# Side-chain replacements in a minibinder against a TolC family protein

The target was a TolC family protein from Hymenobacter.

Target sequence: MSRLNLRLARARALPGVVLGYQNQGERDSPVRNRFQAGLSLPLYFWTYRSQVQAADARLQASLAQRAATTLEVSREYQQALADVAKFEASVRYFQQTGLPQSRTIVSTAQRLFRAGEVSYYLFVQSVNQAFQIRTDYLDAVRGYQEALIQLNFLRGQ

Starting binder sequence: MNEEVKREKEELKEMLDELREKAEEMGELPPEDQERLREALLKILDKMPKVDPDAADDAEEVKEALS

Predicted starting complex, target first:
């Protein structure tokens, strides 16, 4: 690249700027035609080298993009596996512990309230707690289903 | 879970949060505030089986206790 620009790419990077000026003092002599021929060969070679360098840079960018895409897909797949495991554990907790507790809270709260042993406030709070456990369970079930859909999507790609 | 059940669950969660806040603010309630709380709870009891059919028995038990 591009020395003058070019050298300017190198002068923008410093220190490659010098090459384009070698022939300035010779334009007024019989060597003008030789200078044009000689200059045209170096310029053609620089253009060719620049095209090769640009093609190589595009190839390296394409390879880097493919590697980045592969790593991102692998990361997404590992994240999907982790999400499935997390939500599966939550669903099992609710099925084994949370939902039985919810039923016990309701059963106990309504019996005590009918017997006059708890206030209306405590009855409402107990029922609210029990139903919150159920909505949390449904959130875990939905999270599990969404994680499975994402995992299956990534597997089918 | 279909889109209507999902929407009903989110509404139910909001209703549960509001009921909890109102009940905590009020502590032991005067009679007129108990009726407002009862109405809010009855709405939750009607919505709960739509969101989770397995809660229908529990919702009915609470309704009977309110009678």
């Amino acid at each position: 690249m591009s020395r003058l620009n070019l050298r300017l790419a190198r002068a923008r990077a410093l220190p490659g700027v010098v090459l384009g000026y070698q022939n300035q003092g010779e334009r007024d002599s019989p060597v003008r035609n030789r200078f044009q021929a000689g200059l045209s060969l170096p310029l053609y070679f620089w253009t060719y080298r620049s095209q090769v360098q640009a093609a190589d840079a595009r190839l390296q960018a394409s390879l880097a993009q493919r590697a980045a895409t592969t790593l991102e897909v692998s990361r997404e797949y590992q994240q999907a596996l982790a999400d499935v495991a997390k939500f599966e554990a939550s669903v099992r907790y609710f099925q084994q512990t949370g939902l039985p507790q919810s039923r016990t809270i309701v059963s106990t709260a309504q019996r005590l309230f009918r017997a006059g042993e708890v206030s209306y406030y405590l009855f409402v709070q107990s029922v609210n707690q029990a139903f919150q456990i159920r909505t949390d369970y449904l959130d875990a079930v939905r999270g599990y289903q969404e994680a499975l859909i994402q995992l299956n999507f990534l597997r089918g790609q | 879970m279909n889109e209507e059940v999902k929407r009903e669950k989110e509404e139910l969660k909001e209703m549960l949060d509001e009921l909890r806040e109102k009940a905590e603010e009020m502590g032991e309630l005067p009679p007129e505030d108990q009726e407002r709380l009862r109405e809010a709870l009855l709405k939750i009891l009607d919505k709960m089986p739509k969101v989770d059919p397995d809660a229908a028995d529990d919702a009915e038990e609470v309704k009977e206790a309110l009678s």

All structures and changes in binding were predicted, with none measured.

## Trial 1: glutamine in place of Lys9

With glutamine in place of Lys9, in its first helix, the binder scored above the starting design. The lysine had rested against the target's Leu138 and formed a salt bridge with Asp139, but it also lay near the positive Arg142. Glutamine kept the Leu138 contact and hydrogen-bonded to Arg142. Turning repulsion into a hydrogen bond probably outweighed losing the salt bridge. This variant became the running best.

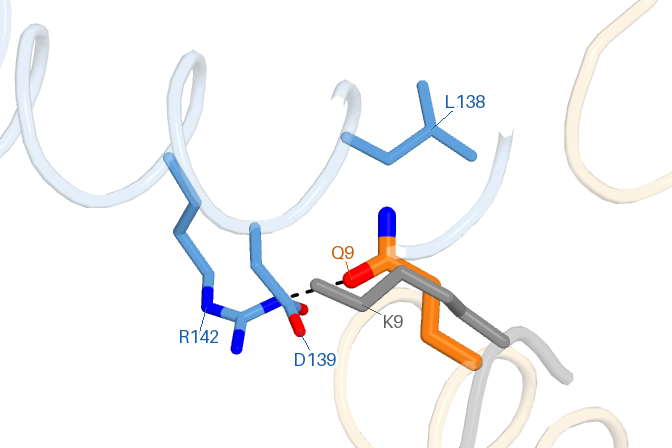
Glutamine (orange) in place of Lys9 (gray), with the target's Leu138, Asp139 and Arg142 in blue. Here and below, any dashes link polar atoms that lie close in one sampled model; the text counts only contacts that most of the models share.

## Trial 2: arginine in place of Glu64

Arginine in place of Glu64, in the third helix, scored level with the running best and was not kept. A salt bridge to the target's Arg114 gave way to neighboring positive charges. Tolerance of this reversal suggested that the bridge contributed little, as is common when water can screen the charges.

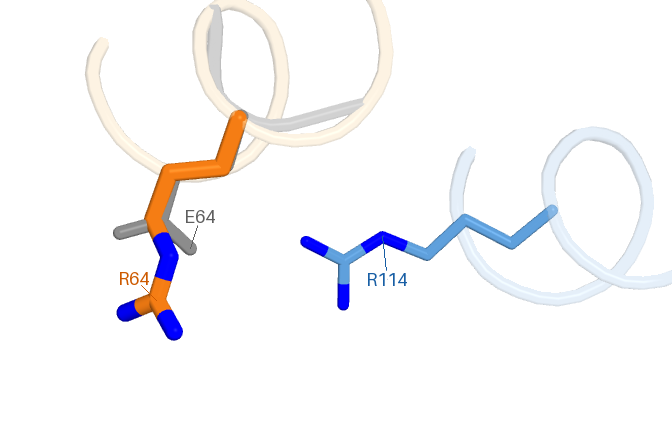
Arginine in place of Glu64, beside the target's Arg114.

## Trial 3: isoleucine in place of Leu16, arginine in place of Val62

A variant with isoleucine in place of Leu16 and arginine in place of Val62 scored far below the running best and was dropped. In the first helix, Leu16 had lain against the target's Asn128 and Phe131; in the third, Val62 had met the target's Phe123 and Val127. The variant could not be placed reliably, leaving its contacts unknown. Pushing a charge into a hydrophobic patch was a plausible cause, although isoleucine's different branching may also have mattered.

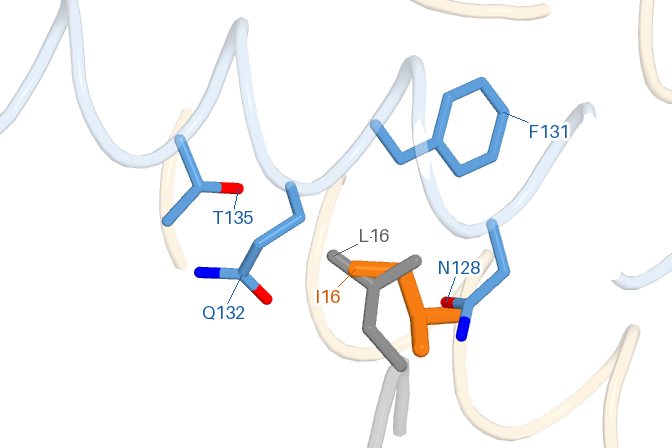
Isoleucine in place of Leu16, with the target's Asn128, Phe131, Gln132 and Thr135.

## Trial 4: aspartate in place of Glu24, lysine in place of Arg38

Together, aspartate in place of Glu24 and lysine in place of Arg38 scored about the same as the running best. Glu24, in the first helix, had only grazed the target's Tyr121 and Gln125, whereas aspartate hydrogen-bonded to them. Lysine, in the second helix, preserved a backbone hydrogen bond to the target's Tyr120. The new bonds may merely have replaced bonds to water. Neither replacement was kept.

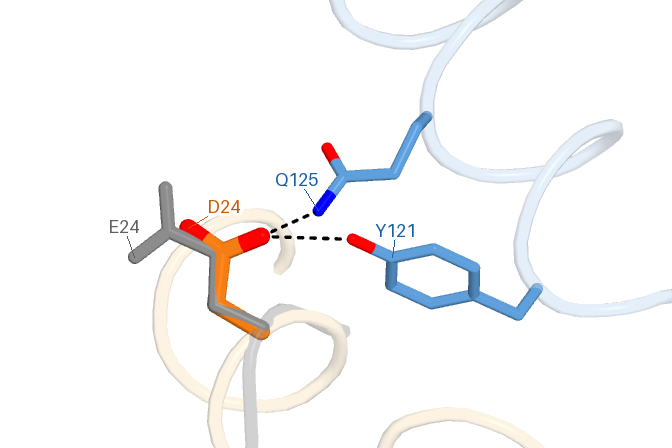
Aspartate in place of Glu24, near the target's Tyr121 and Gln125.

## Trial 5: glutamine in place of Glu24 and Leu66

Glutamine in place of both Glu24 and Leu66 scored far below the running best and was discarded. No dependable binding arrangement emerged. Glu24 had been peripheral, but Leu66, at the end of the third helix, had nestled against the target's Tyr120 and Phe123. Losing a hydrophobic partner for those rings seemed the likelier cause, though it was not tested alone.

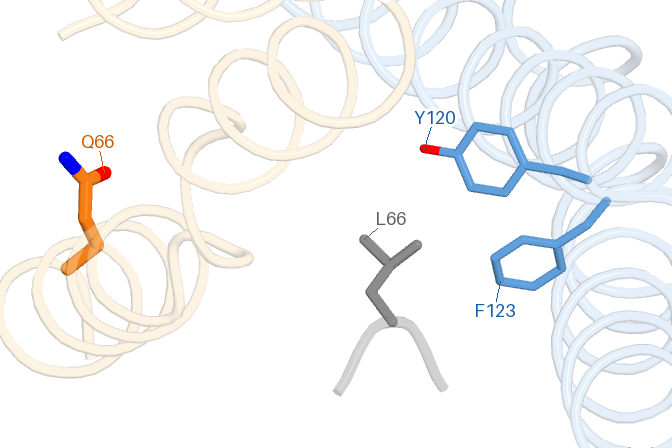
Glutamine in place of Leu66, laid onto the earlier design's pose, with the target's Tyr120 and Phe123.

## Trial 6: isoleucine in place of Val51, glutamine in place of Glu64

With isoleucine in place of Val51 and glutamine in place of Glu64, the design scored on a par with the running best, which stayed unchanged. At the end of the second helix, isoleucine skimmed the target's Leu138 just as valine had. Glutamine gave up the salt bridge to the target's Arg114, which again appeared dispensable. Elsewhere, binder Lys6 met target Arg142, while binder Gln9 left Leu138.

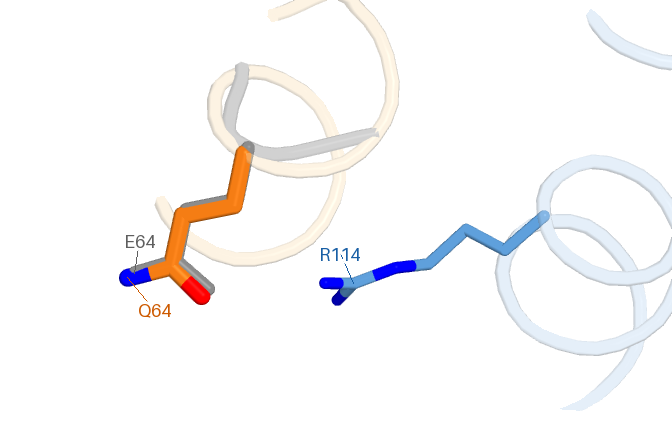
Glutamine in place of Glu64, beside the target's Arg114.

## Trial 7: isoleucine in place of Leu12, glycine in place of Ala55

Isoleucine in place of Leu12, paired with glycine in place of Ala55, scored below the running best and was set aside. Leu12 in the first helix had leaned on target Thr135, and Ala55 in the third on target Arg134; their replacements hardly reached those partners. The binder's Ile44, Met48 and Asp58 also lost contacts, although Gln9 and Glu10 gained polar ones. Looser packing, perhaps compounded by glycine's tendency to destabilize helices, could explain the decline.

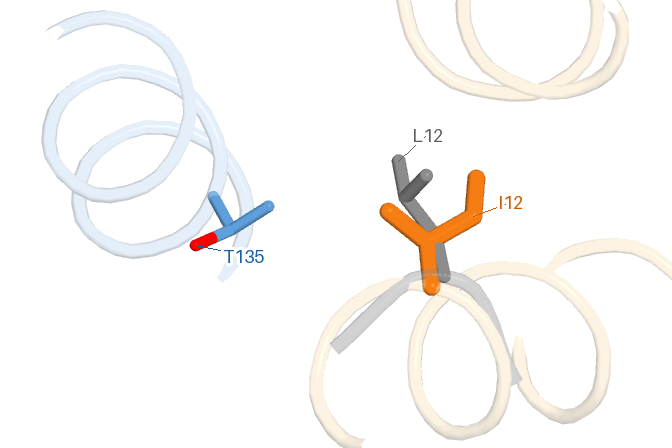
Isoleucine in place of Leu12, next to the target's Thr135.

## Trial 8: valine in place of Ala23, alanine in place of Glu61

The combination of valine in place of Ala23 and alanine in place of Glu61 scored above the running best. In the first helix, valine kept alanine's contact with the target's Tyr121 and also reached Val124 and Gln125. In the third, Glu61 had only brushed the target, whereas alanine made a backbone hydrogen bond to target Gln110, which binder Ala65 no longer rested against. Fuller packing, alanine's preference for helices, or both may have helped. Both replacements were carried forward.

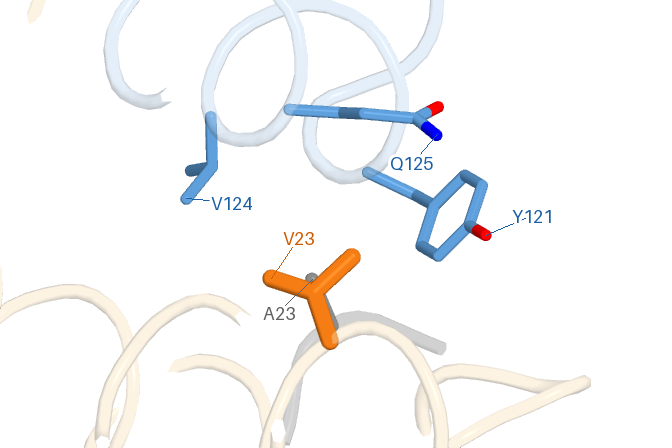
Valine in place of Ala23, with the target's Tyr121, Val124 and Gln125.

## Trial 9: glutamate in place of Asp17, valine in place of Arg20

Glutamate in place of Asp17 and valine in place of Arg20, both in the first helix, scored below the running best and were not retained. The original residues had made only glancing contact around the target's Asn128 and Gln132, and the new ones made less. Binder Leu16 also lost its backbone hydrogen bond to target Asn128. These small differences did not clearly explain the result.

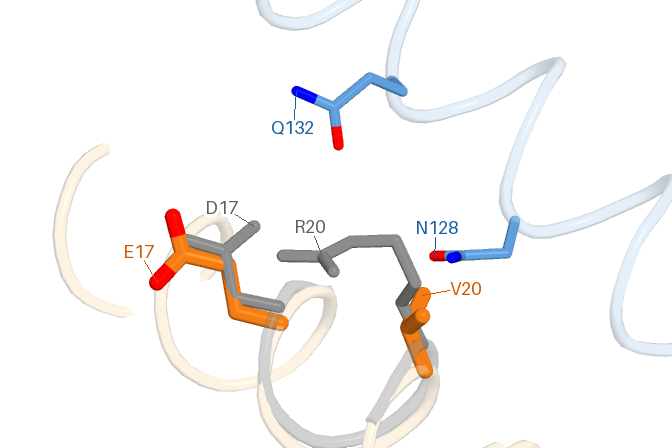
Valine in place of Arg20 and glutamate in place of Asp17, with the target's Asn128 and Gln132.

## Trial 10: leucine in place of Asn2, valine in place of Ala59

A variant with leucine in place of Asn2 and valine in place of Ala59 scored far above the running best and succeeded it. Asn2, at the start of the first helix, had lacked a steady partner, but leucine settled against the target's Thr135 and Leu138. In the third helix, valine pressed against target Phe131, which alanine had scarcely reached.

The binder also shifted. Its Glu3 formed a salt bridge with target Arg142, while its Leu12 and Lys13 left target Thr135. Added hydrophobic contact probably drove the gain, but neither replacement could be credited alone.

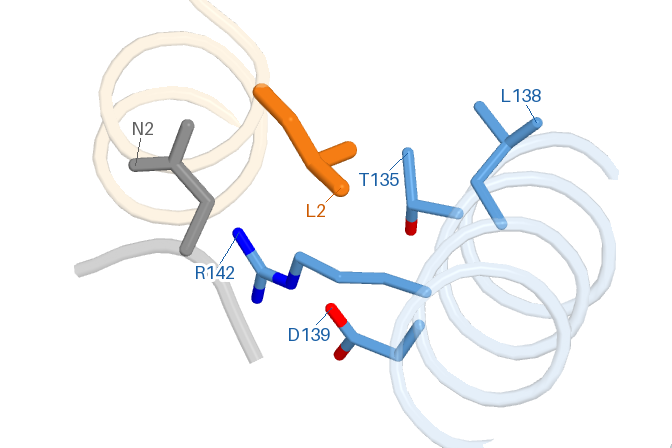
Leucine in place of Asn2, with the old binder laid onto the new pose beside the target's Thr135, Leu138, Asp139 and Arg142.

## Trial 11: asparagine in place of Leu2, lysine in place of Ala61

Restoring asparagine in place of Leu2, with lysine in place of Ala61, gave a design that scored below the running best and was dropped. Lysine kept the backbone hydrogen bond to target Gln110 and lay along that residue and Val106. Asparagine, however, lost hold of the target's Thr135 and Leu138, and the binder moved, breaking its Glu3 salt bridge. This was consistent with Leu2 acting as an anchor.

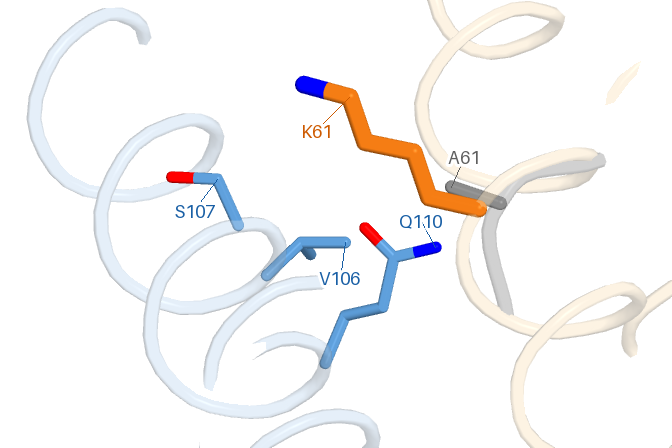
Lysine in place of Ala61, with the target's Val106, Ser107 and Gln110.

## Trial 12: threonine in place of Ala61

On its own, threonine in place of Ala61 scored about even with the running best, so alanine stayed. The larger side chain met the target's Val106 and Gln110, and binder Asp58 reached target Arg103, but the backbone hydrogen bond to Gln110 disappeared. The gains and the loss may have canceled out.

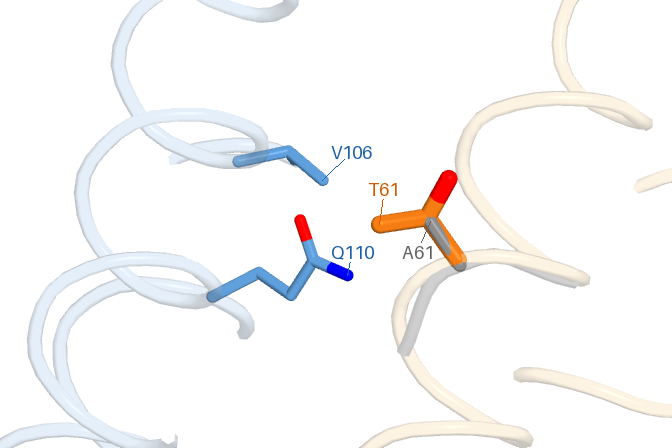
Threonine in place of Ala61, near the target's Val106 and Gln110.

## Trial 13: valine in place of Leu2, phenylalanine in place of Leu12

Valine in place of Leu2 and phenylalanine in place of Leu12 scored far below the running best, and both leucines stayed. The shorter valine failed to hold the target's Thr135 and Leu138. Leu12 had by then been sitting against the target's Val124 and Asn128, but phenylalanine met Thr135 instead as the binder shifted. Since both replacements were hydrophobic, size and shape appeared to matter at one or both sites.

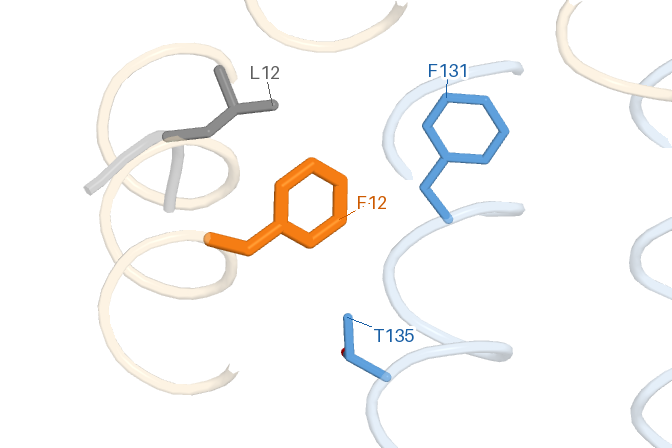
Phenylalanine in place of Leu12, with the old binder laid onto the new pose beside the target's Phe131 and Thr135.

## Trial 14: tryptophan in place of Glu3, phenylalanine in place of Gln34

With tryptophan in place of Glu3 and phenylalanine in place of Gln34, the binder scored far below the running best and was discarded. Glu3 had paired with target Arg142 despite the nearby negative Asp139; tryptophan found no lasting partner. In the second helix, phenylalanine met target Tyr120 as glutamine had. The binder moved and its Leu2 came away from the target's Thr135 and Leu138, suggesting that the salt bridge had helped position the first helix.

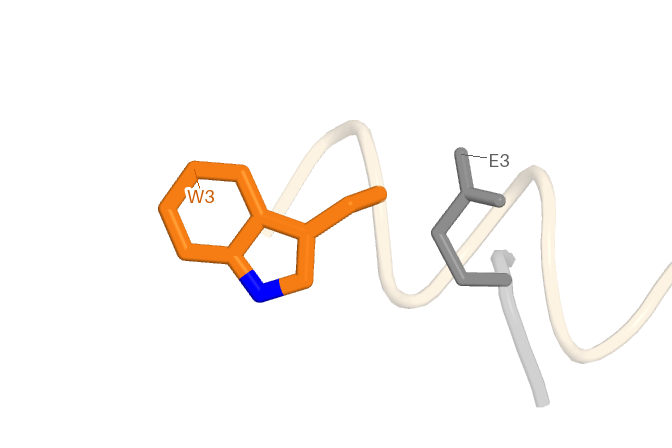
Tryptophan in place of Glu3, with the old binder laid onto the new pose and no target residue close enough to draw.

## Trial 15: glycine in place of Asp52, leucine in place of Val62

Glycine in place of Asp52, alongside leucine in place of Val62, scored below the running best and was not adopted. From the loop before the third helix, Asp52 had touched the target's Leu138 and formed a salt bridge with Arg134; glycine did neither. Leucine kept valine's contacts with the target's Phe123 and Val127 and added Val106 and Phe131. The binder shifted, carrying its Leu2 over to the target's Arg142 and Glu146. Either the lost loop contacts or the extra bulk could have been responsible.

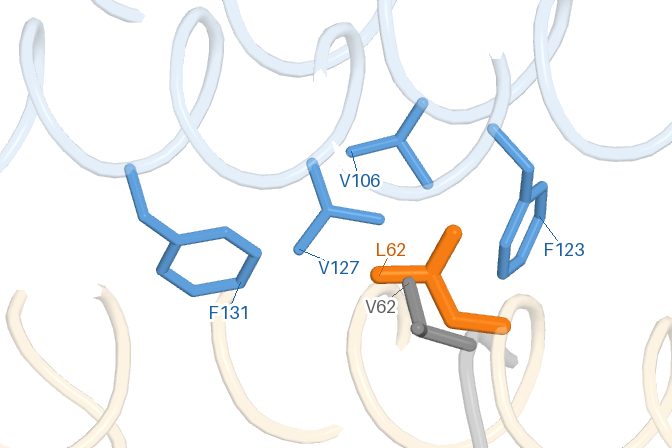
Leucine in place of Val62, among the target's Val106, Phe123, Val127 and Phe131.

## Trial 16: tyrosine in place of Leu12, arginine in place of Ala65

The pairing of tyrosine in place of Leu12 with arginine in place of Ala65 scored far below the running best and was dropped. Leu12 had fitted against the target's Val124 and Asn128, and Ala65, in the third helix, against target Phe123. Larger, more polar side chains may have crowded these sites, but the variant's placement was too uncertain to tell.

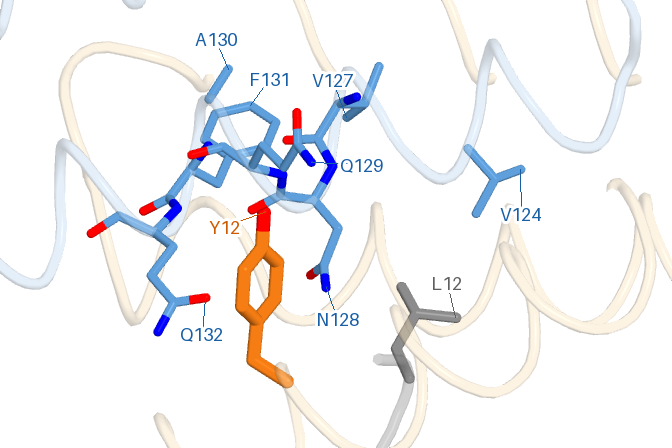
Tyrosine in place of Leu12, laid onto the earlier design's pose, with target residues including Val124, Val127, Asn128 and Phe131.

## The final design

The best design overall came from trial 10. It carried leucine in place of Asn2, glutamine in place of Lys9, valine in place of both Ala23 and Ala59, and alanine in place of Glu61. It scored far above the start, with a confidently predicted interface.

Final binder sequence: MLEEVKREQEELKEMLDELREKVEEMGELPPEDQERLREALLKILDKMPKVDPDAADDVEAVKEALS

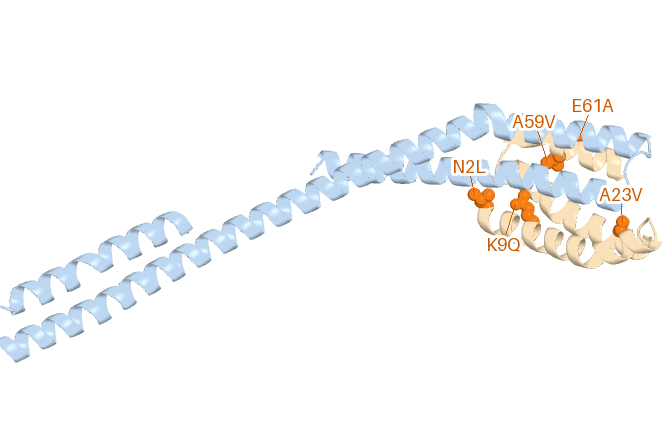
The whole final complex, with the target pale blue, the binder pale orange and side chains that differ from the start as orange spheres.

## What this target wants from a binder

The predictions favored aliphatic side chains along the target's helical face from Tyr120 to Leu138. The binder's Leu2 covered target Thr135 and Leu138, while its Leu45, Met48 and Val59 gathered around target Phe131. Its Leu12, Leu16, Val23, Leu37 and Leu41 lined the target's Tyr121 and Val124 region, and its Val62, Ala65 and Leu66 met target Phe123.

The favored polar residues were acidic at binder positions 3 and 52, opposite target Arg142 and Arg134, and neutral at position 9, where glutamine ended up hydrogen-bonding to the target's Asn128, Phe131 and Thr135. Binder position 61 accepted alanine or threonine, and position 64 tolerated either charge or none.

The predictions disfavored variants with long polar or charged side chains facing target Phe123, aromatic rings at binder positions 3 or 12, shorter residues at position 2, glycine at positions 52 or 55, or glutamate at 17 with valine at 20. Each of these cautions came from paired replacements, so the cost of any one alone remained an inference.